The starting design was a 70-residue minibinder set against a DUF402 domain-containing protein from Paenibacillaceae.

Starting binder: QKFEEVSMYEEILKEFLEEYPEKVEELKKSGGSEEDRKKLEELKKEYREVMEEAKNSPRLSAEFRGRVLR

Target: MDDEITIQVLKYGDHLHYEWTTKLLEKTETHIFVLGEYGRKLNHYTKQKIFTVDNWTIEFFSCDLWFTVSADVVDGKINQYYCNINEPAKIKGNTVSFVDLDLDLIQRNGDWKVVDEDEFEINSVRFNYPEELIRRSRKELDNLQDRVKNNKFPFDGAIERFIEFIPK

Predicted structure:
């Protein structure tokens, strides 16, 4: 069974920015959970570098929602969350691709923080984001914050189901 | 043809260590307003958190990971 899933991050205009490989955990018609294995290689085409990534993550991608979730797992527990605002993913065969929209919501030590608003401003000019995309990105960040506050899927325990697949 | 292979952890640490001294010097030169002193204290807190994370785990702040991948 082919369980290798390639994650492709694009910049606006569908320019392949970087990609990495993962292992399939769960796939539905609307979303996918994957395992980021310790030591995985990330091919960064813009920077022309291959990064070795030395952590374990459970990652979530959606065809409907405007965000991703990456949960770092340490000692059998989620240590931090990284959520990125993006256009809904396209899941085709064993490839997940999405357009990064720069805005991030991170959680560390119990506190949630919006970051990279300056990068969003820079890239909205650099890549010429339409006004409607700018407004939608900010609205979806607000929606994500509400989703987190109200423990809605996938922040409802769905991610924790996969911790057992990560060595302690 | 082949890309340079680098450690994500080491690139994140490099970026933080290059940024921190410059930010501290800028805040010291600003004349010590209450706002600048609060920013300096916040920067010191951030430095300790990154260094503590580095000491206890190969994992670093998601914020700095995002910067490396920009």
């Amino acid at each position: 069974m082919d369980d290798e899933i390639t994650i492709q991050v694009l910049k606006y205009g569908d320019h392949l920015h970087y990609e990495w490989t993962t292992k399939l955990l769960e796939k539905t018609e609307t979303h996918i959970f994957v395992l980021g294995e310790y030591g995985r290689k990330l091919n960064h085409y813009t920077k022309q570098k291959i990064f070795t990534v030395d952590n374990w993550t459970i990652e979530f991608f959606s065809c409907d929602l405007w965000f991703t979730v990456s949960a770092d797992v340490v000692d059998g527990k989620i240590n931090q969350y990284y959520c990125n605002i993006n256009e809904p993913a396209k899941i085709k065969g064993n490839t997940v691709s999405f357009v990064d929209l720069d805005l991030d919501l991170i959680q560390r030590n119990g506190d949630w923080k919006v970051v990279d608003e300056d990068e969003f401003e820079i890239n909205s000019v650099r890549f010429n984001y339409p006004e409607e995309l700018i407004r939608r990105s900010r609205k979806e960040l607000d929606n994500l914050q509400d989703r987190v506050k109200n423990n809605k899927f996938p922040f409802d325990g769905a991610i924790e189901r996969f911790i057992e697949f990560i060595p302690k | 043809q082949k890309f340079e292979e680098v450690s994500m952890y080491e690139e994140i640490l490099k970026e933080f260590l290059e940024e921190y001294p410059e930010k501290v010097e800028e805040l010291k030169k600003s004349g010590g307003s209450e706002e600048d002193r609060k920013k300096l204290e916040e920067l010191k807190k951030e430095y300790r958190e990154v260094m503590e994370e580095a000491k206890n785990s190969p994992r670093l702040s998601a914020e700095f990971r995002g910067r490396v991948l920009r």

All structures and all effects on binding described here were computed, not measured.

The binder held on mainly with its two ends. Near the N-terminus, its backbone paired with the target strand running from Ile50 to Thr52, while binder Phe3 lay against target Tyr45 and Gln48 to Ile50. Binder Val6, Met8, Glu11, Val68 and Leu69 gathered around target Phe51. At the C-terminal end, binder Arg65 formed a salt bridge with target Asp72, and binder Arg70 reached an acidic patch made of target Asp116, Asp118 and Glu119.

## Variant 1

Leu69→Gln with Arg70→Glu sharply reduced predicted binding relative to the start. Binder Leu69 had nestled among target Tyr18, Leu42 and Phe51, and the variant could no longer be placed reliably. A polar amide probably suited that hydrophobic site poorly, and a carboxylate would be repelled by the acidic patch, so either edit could have been responsible.

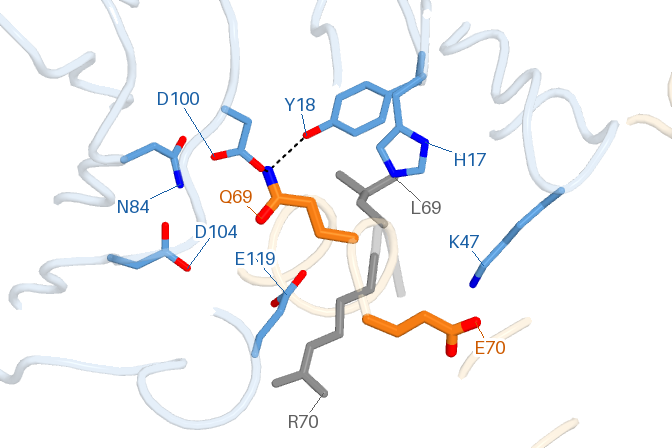
Leu69→Gln and Arg70→Glu near target His17, Tyr18 and Glu119, with old side chains in gray, new ones in orange and target residues in blue. Each close-up shows one of several predicted models, with close polar atoms joined by dashes; some don't hold up in repeat predictions, and the text doesn't count them.

## Variant 2

Met8→Leu with Arg59→Asp, again made on the starting design, improved predicted binding. In the first helix, Leu8 kept methionine's contacts with target Phe51 and Val53 and its backbone hydrogen bond to target Thr52. Loop residue 59 lost its contact with target Val74 and brought a negative charge near target Asp72. These contacts did not explain the gain, although the less flexible leucine may have fitted better. Both edits were carried forward.

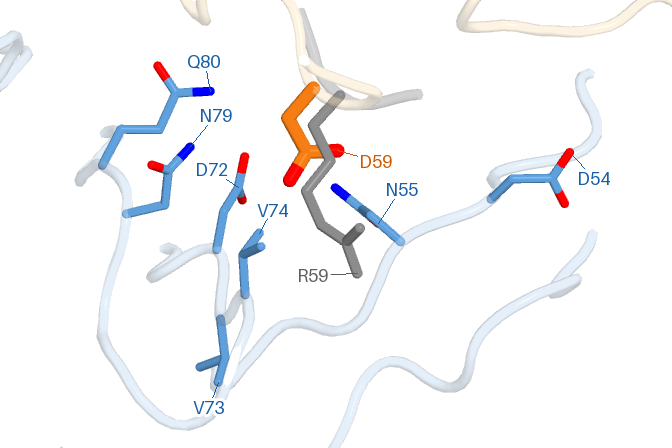
Arg59→Asp beside target Asn55, Asp72 and Val74.

## Variant 3

With Asp59→Glu and Leu69→Val, predicted affinity fell below that of the best design so far. Glu59 leaned on target Asn55. Val69 still met target Tyr18 and Phe51 but fell short of target Leu42, and neighbouring binder Arg70 lost its links to target His17 and Asp118. The shorter valine may have seated the C-terminus less well. Neither edit was kept.

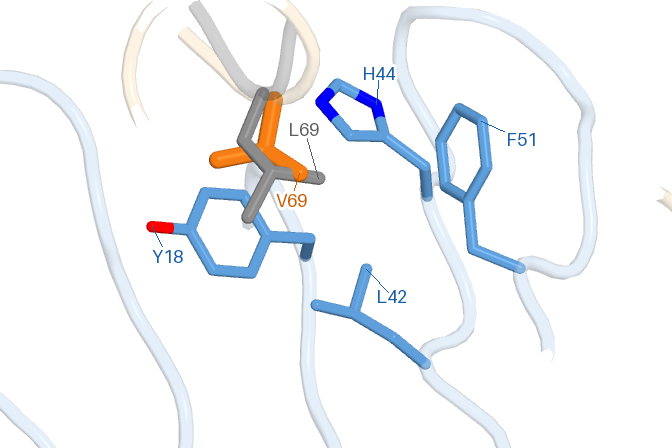
Leu69→Val among target Tyr18, Leu42, His44 and Phe51.

## Variant 4

Leu8→Phe with Glu25→Ala was predicted to be deleterious. Phe8 touched the same target residues as leucine, while position 25, further along the first helix, had no lasting target contact in either form. The ring may have been too bulky beside target Phe51 and Val53, or the alanine may have affected the binder's own helix; the contacts did not settle this.

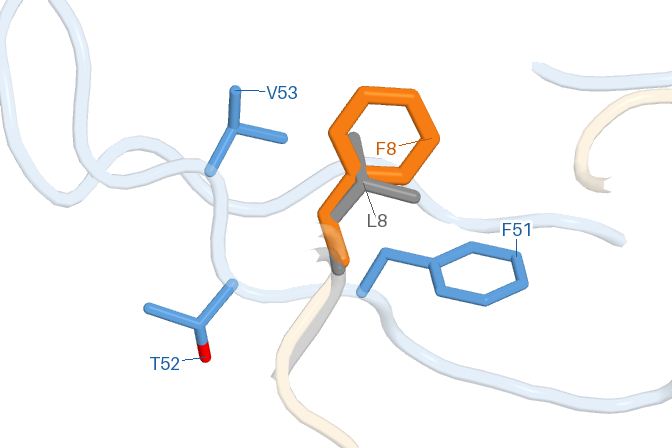
Leu8→Phe against target Phe51, Thr52 and Val53.

## Variant 5

Val6→Tyr and Leu69→Ile made the modelled interaction weaker. Tyr6 preserved the strand pairing and added a contact with target Lys49. Ile69 stayed against target Tyr18 but lost target Leu42 and Phe51, and its binder neighbours lost bonds to target Lys47, His17 and Asp118. The resemblance to Val69 suggested that branching close to the backbone fitted this site poorly, though the tyrosine could have contributed.

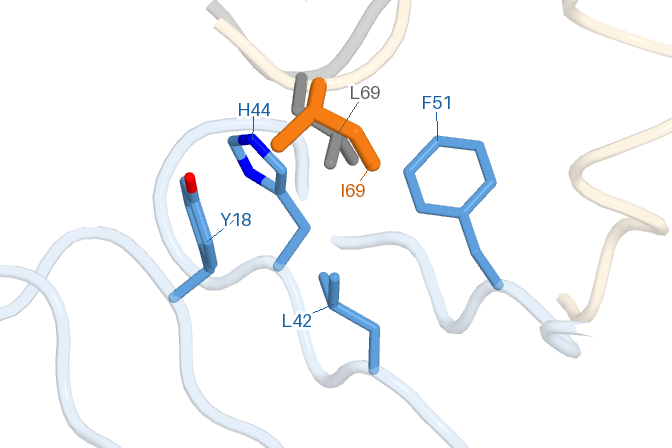
Leu69→Ile with target Tyr18, Leu42, His44 and Phe51.

## Variant 6

Combining Leu8→Phe with Arg65→Tyr sent predicted affinity steeply down. Phe8 again kept leucine's contacts, whereas position 65, in the third helix, exchanged its salt bridge to target Asp72 for contact with target Tyr82. Since the earlier Phe8 variant had suffered less, losing the charge pair plausibly added to the damage.

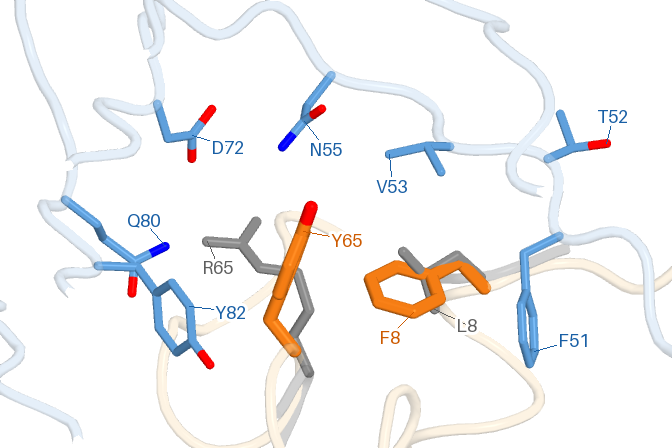
Leu8→Phe and Arg65→Tyr with target Phe51, Val53, Asp72 and Tyr82.

## Variant 7

Leu8→Ala with Arg65→Glu was expected to reduce affinity greatly. No dependable bound arrangement emerged, leaving only the old contacts as a guide. Alanine would offer target Phe51 and Val53 much less hydrophobic surface, and glutamate would put an acid where arginine had paired with target Asp72.

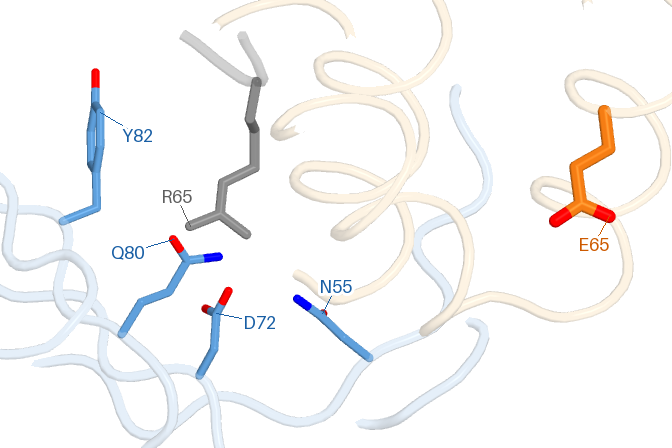
Arg65→Glu near target Asp72 and Tyr82, with the variant superimposed on the earlier design's pose.

## Variant 8

Phe3→Gly together with Asp59→Val reduced predicted binding. Val59 rested against target Val74 and removed the like charge near target Asp72. Gly3, however, only grazed target Gln48, where the ring had also covered target Tyr45, Lys49 and Ile50. Losing that broad contact probably outweighed anything the valine offered, and both edits were dropped.

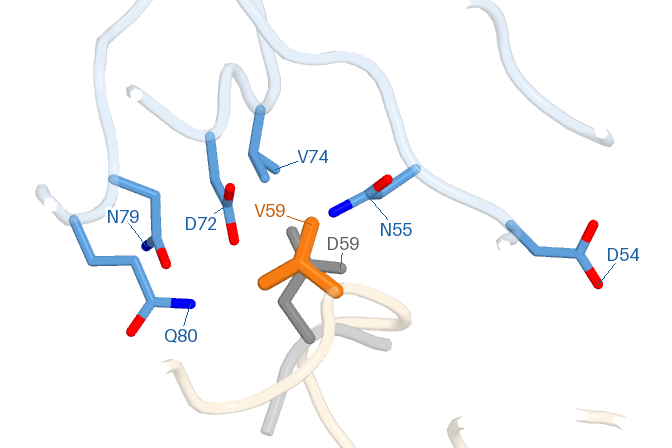
Asp59→Val near target Asp72, Val74 and Asn79.

## Variant 9

After Leu8→Tyr and Gly66→Pro, the modelled interaction became far weaker. The binder's position on the target was left uncertain. Gly66 had only brushed target Tyr82, but it lay within the third helix, which proline could distort because it lacks a backbone amide hydrogen. Tyrosine may also have crowded the spot that leucine occupied on target Phe51 and Val53.

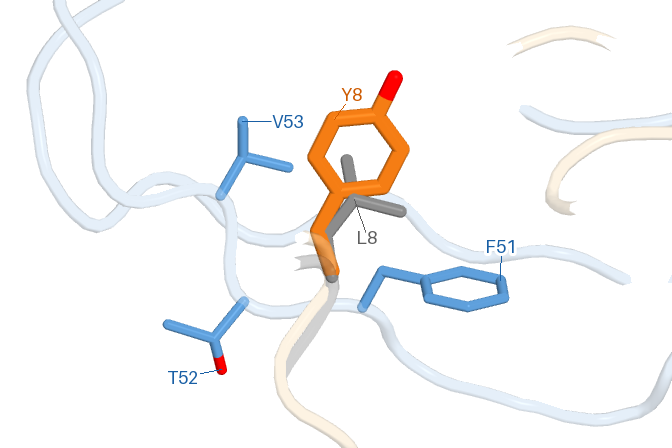
Leu8→Tyr beside target Phe51, Thr52 and Val53.

## Variant 10

Glu4→Phe and Leu60→Phe lowered predicted affinity. Both loop positions engaged the target through their backbones: residue 4 kept its hydrogen bond to target Ile50, and residue 60 switched from target Gln80 to target Arg108. Neither ring found a steady partner on the target, so the added hydrophobic bulk apparently had little to offer.

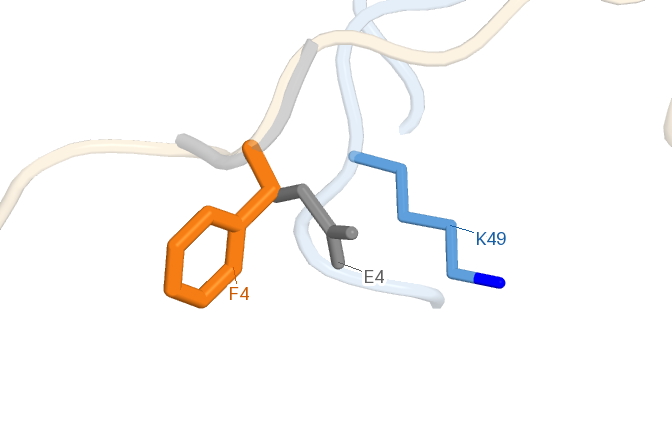
Glu4→Phe near target Lys49.

## Variant 11

Tyr9→Arg with Gly66→Ser was predicted to be beneficial. Position 9, in the first helix, made no persistent target contact before or after. Ser66 formed hydrogen bonds to target Asp104 and Asp116, where glycine had no side chain to offer. A small hydroxyl donor suits nearby carboxylates, making serine the likelier source of the gain, although it was not tested alone. Both edits joined the best design so far.

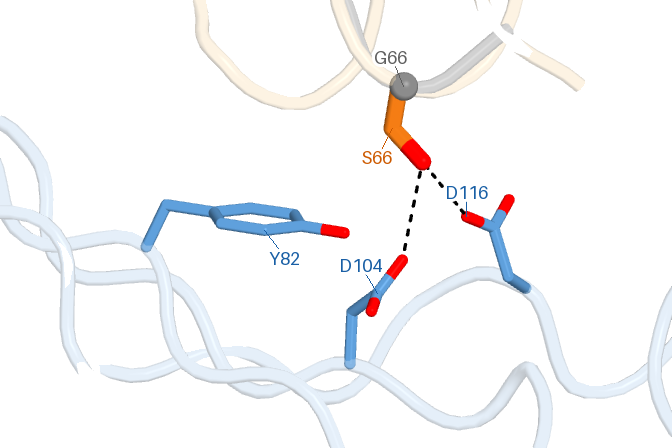
Gly66→Ser with target Tyr82, Asp104 and Asp116.

## Variant 12

Against this updated design, Glu5→Met with Leu60→His reduced predicted binding. On the binder's strand, Met5 touched target Lys41 and Thr52 but gave up the salt bridge to that lysine and the contact with target Ile50. His60 retained the backbone bond to target Gln80. Elsewhere, binder Ala62 lost target Ile106 and binder Val68 lost its bond to target Lys47, so the cost may have been spread across the interface.

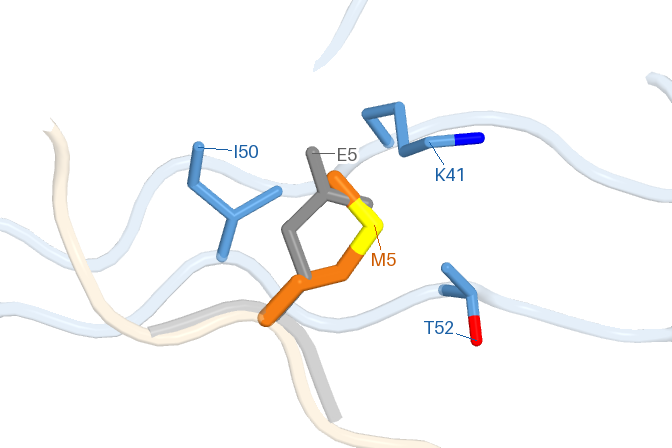
Glu5→Met alongside target Lys41, Ile50 and Thr52.

## Variant 13

Glu5→Val and Glu63→Ala left predicted binding essentially unchanged. Val5 stayed against target Ile50 without bridging to target Lys41. In the third helix, Ala63 lost the salt bridge to target Lys113 and the contact with target Val115, and merely skimmed target Ile106. These charge pairs seemed dispensable, unless valine's preference for strands offset their loss. The edits were not adopted.

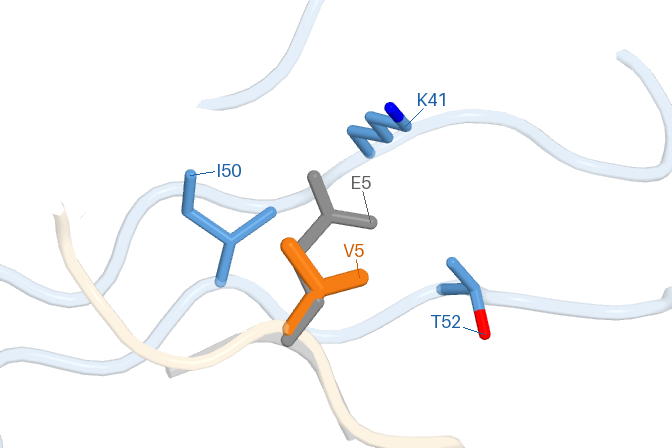
Glu5→Val next to target Lys41, Ile50 and Thr52.

## Variant 14

Val68→Pro with Arg70→Lys was predicted to be strongly deleterious. The variant had no well-defined placement. Binder Val68 had touched target Phe51 and bonded through its backbone to target Lys47, an arrangement that proline could upset. Lysine kept the charge at position 70, but may have spanned the target's acidic patch less well than arginine's broad guanidinium group.

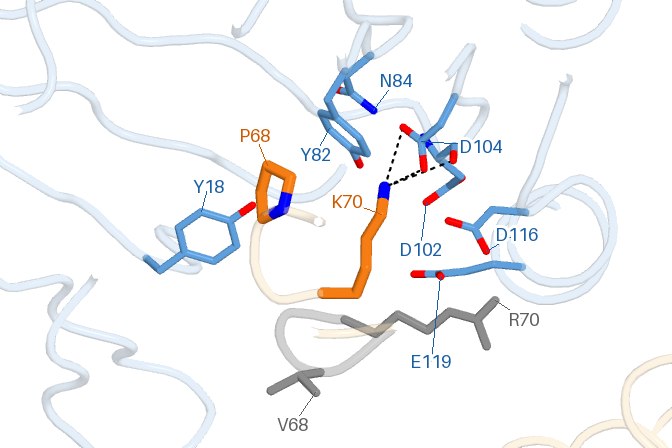
Val68→Pro and Arg70→Lys with target Tyr18, Asp104, Asp116 and Glu119.

## Variant 15

With Phe3→Met and Glu11→Ile, predicted affinity fell a long way. Met3 kept most of the ring's neighbours but traded target Tyr45 for target Asn43. Ile11, in the first helix, still touched target Phe51 but could not pair with target Lys49. Both losses may have mattered, though that salt bridge had come and gone in earlier variants without tracking the outcome.

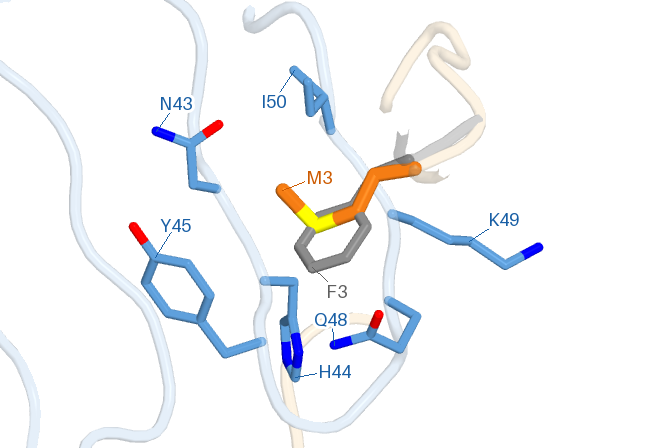
Phe3→Met among target Asn43, Tyr45, Gln48, Lys49 and Ile50.

## Variant 16

Leu8→Tyr paired with Ala62→Asp greatly weakened the modelled interaction. No trustworthy complex was obtained. Binder Ala62, at the start of the third helix, had fitted against target Tyr82 and Ile106, where a larger, charged group would probably be hard to bury. Tyr8 had also appeared in an earlier steep loss, so the aspartate could not be singled out.

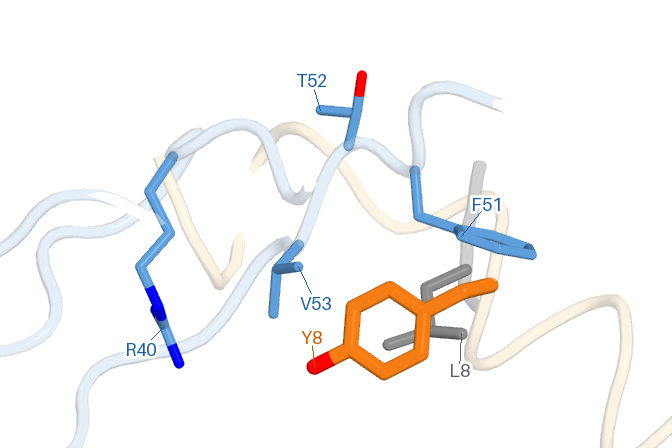
Leu8→Tyr near target Arg40, Phe51 and Val53, with the variant overlaid on the earlier design's pose.

## Variant 17

Glu5→Asp with Arg65→Met was expected to reduce affinity. Asp5 kept the salt bridge to target Lys41 and added a hydrogen bond to target Thr52. Met65, like tyrosine before it, settled against target Tyr82 and left target Asp72 without its arginine partner. That missing charge pair was the more plausible cause.

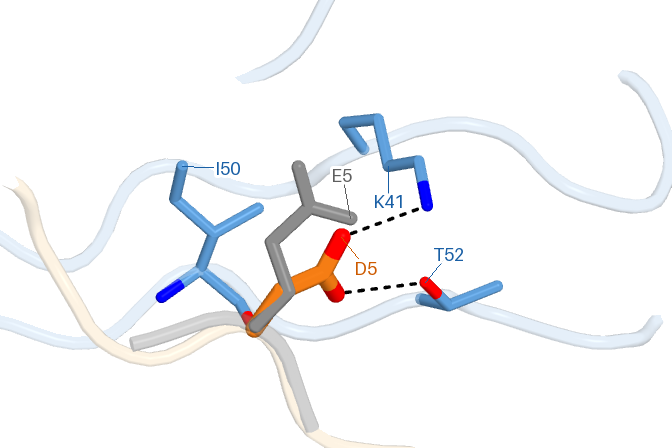
Glu5→Asp beside target Lys41, Ile50 and Thr52.

## Variant 18

Asp59→Val with Phe64→Leu greatly improved predicted binding. Asp59 had hydrogen-bonded to target Asn55 but sat close to the like charge of target Asp72, whereas Val59 lay against target Val74 and Asn79. Position 64, in the third helix, had no sustained target contact either way, and binder Glu15 gained a salt bridge to target Lys47.

Replacing repulsion with nonpolar contact probably helped, this time with binder Phe3 intact. Leu64 may also have adjusted how the binder's helices sat together, so the credit belonged to the pair. Both edits were kept.

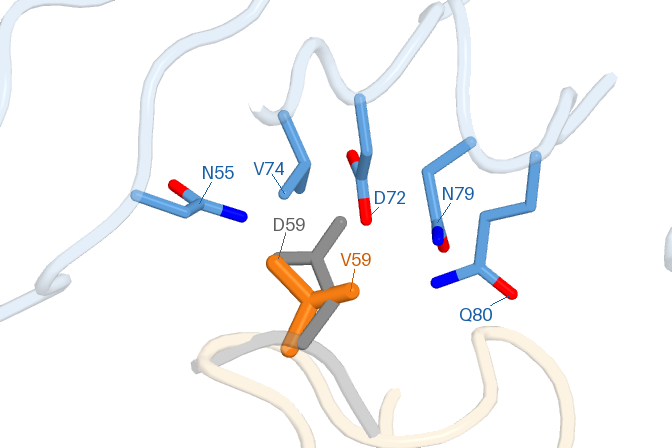
Asp59→Val with target Asn55, Asp72, Val74 and Asn79.

## The final design and what the target wanted

Variant 18 was the best overall, with predicted binding far above that of the start. It carried Met8→Leu, Tyr9→Arg, Arg59→Val (by way of aspartate), Phe64→Leu and Gly66→Ser.

Final binder: QKFEEVSLREEILKEFLEEYPEKVEELKKSGGSEEDRKKLEELKKEYREVMEEAKNSPVLSAELRSRVLR

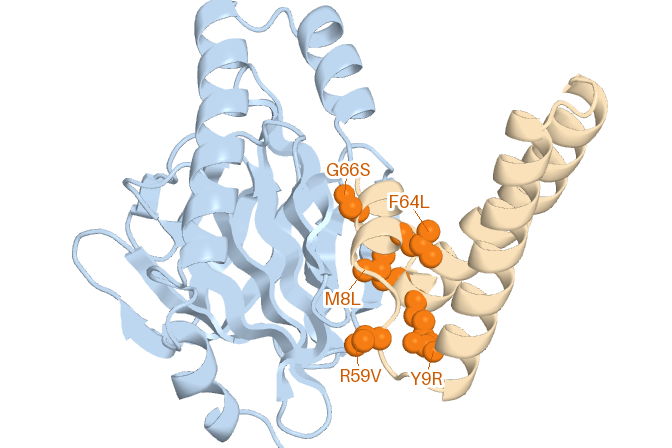
The whole final complex, with the target in pale blue, the binder in pale orange and side chains that differ from the start as orange spheres.

Because edits came in pairs, preferences at single positions remained inferences. The predictions favored a binder that paired its backbone with target Ile50 to Thr52 and surrounded target Phe51 with Val6, Leu8, Glu11, Val68 and Leu69. Leucine fared best at both 8 and 69, and an aromatic ring at binder position 3 suited the surface by target Tyr45.

Toward the target's acidic residues, the predictions favored arginines at binder positions 65 and 70 and a small hydrogen-bond donor at 66. Compact nonpolar side chains suited binder positions 59 and 62, while the salt bridges from positions 5 and 63 appeared less important.

The changes to avoid, by these predictions, were aromatic or very small residues at 8, polar or β-branched residues at 69, acids at 62, 65 or 70, proline in the third helix, and removal of either the Phe3 ring or the Arg65 charge.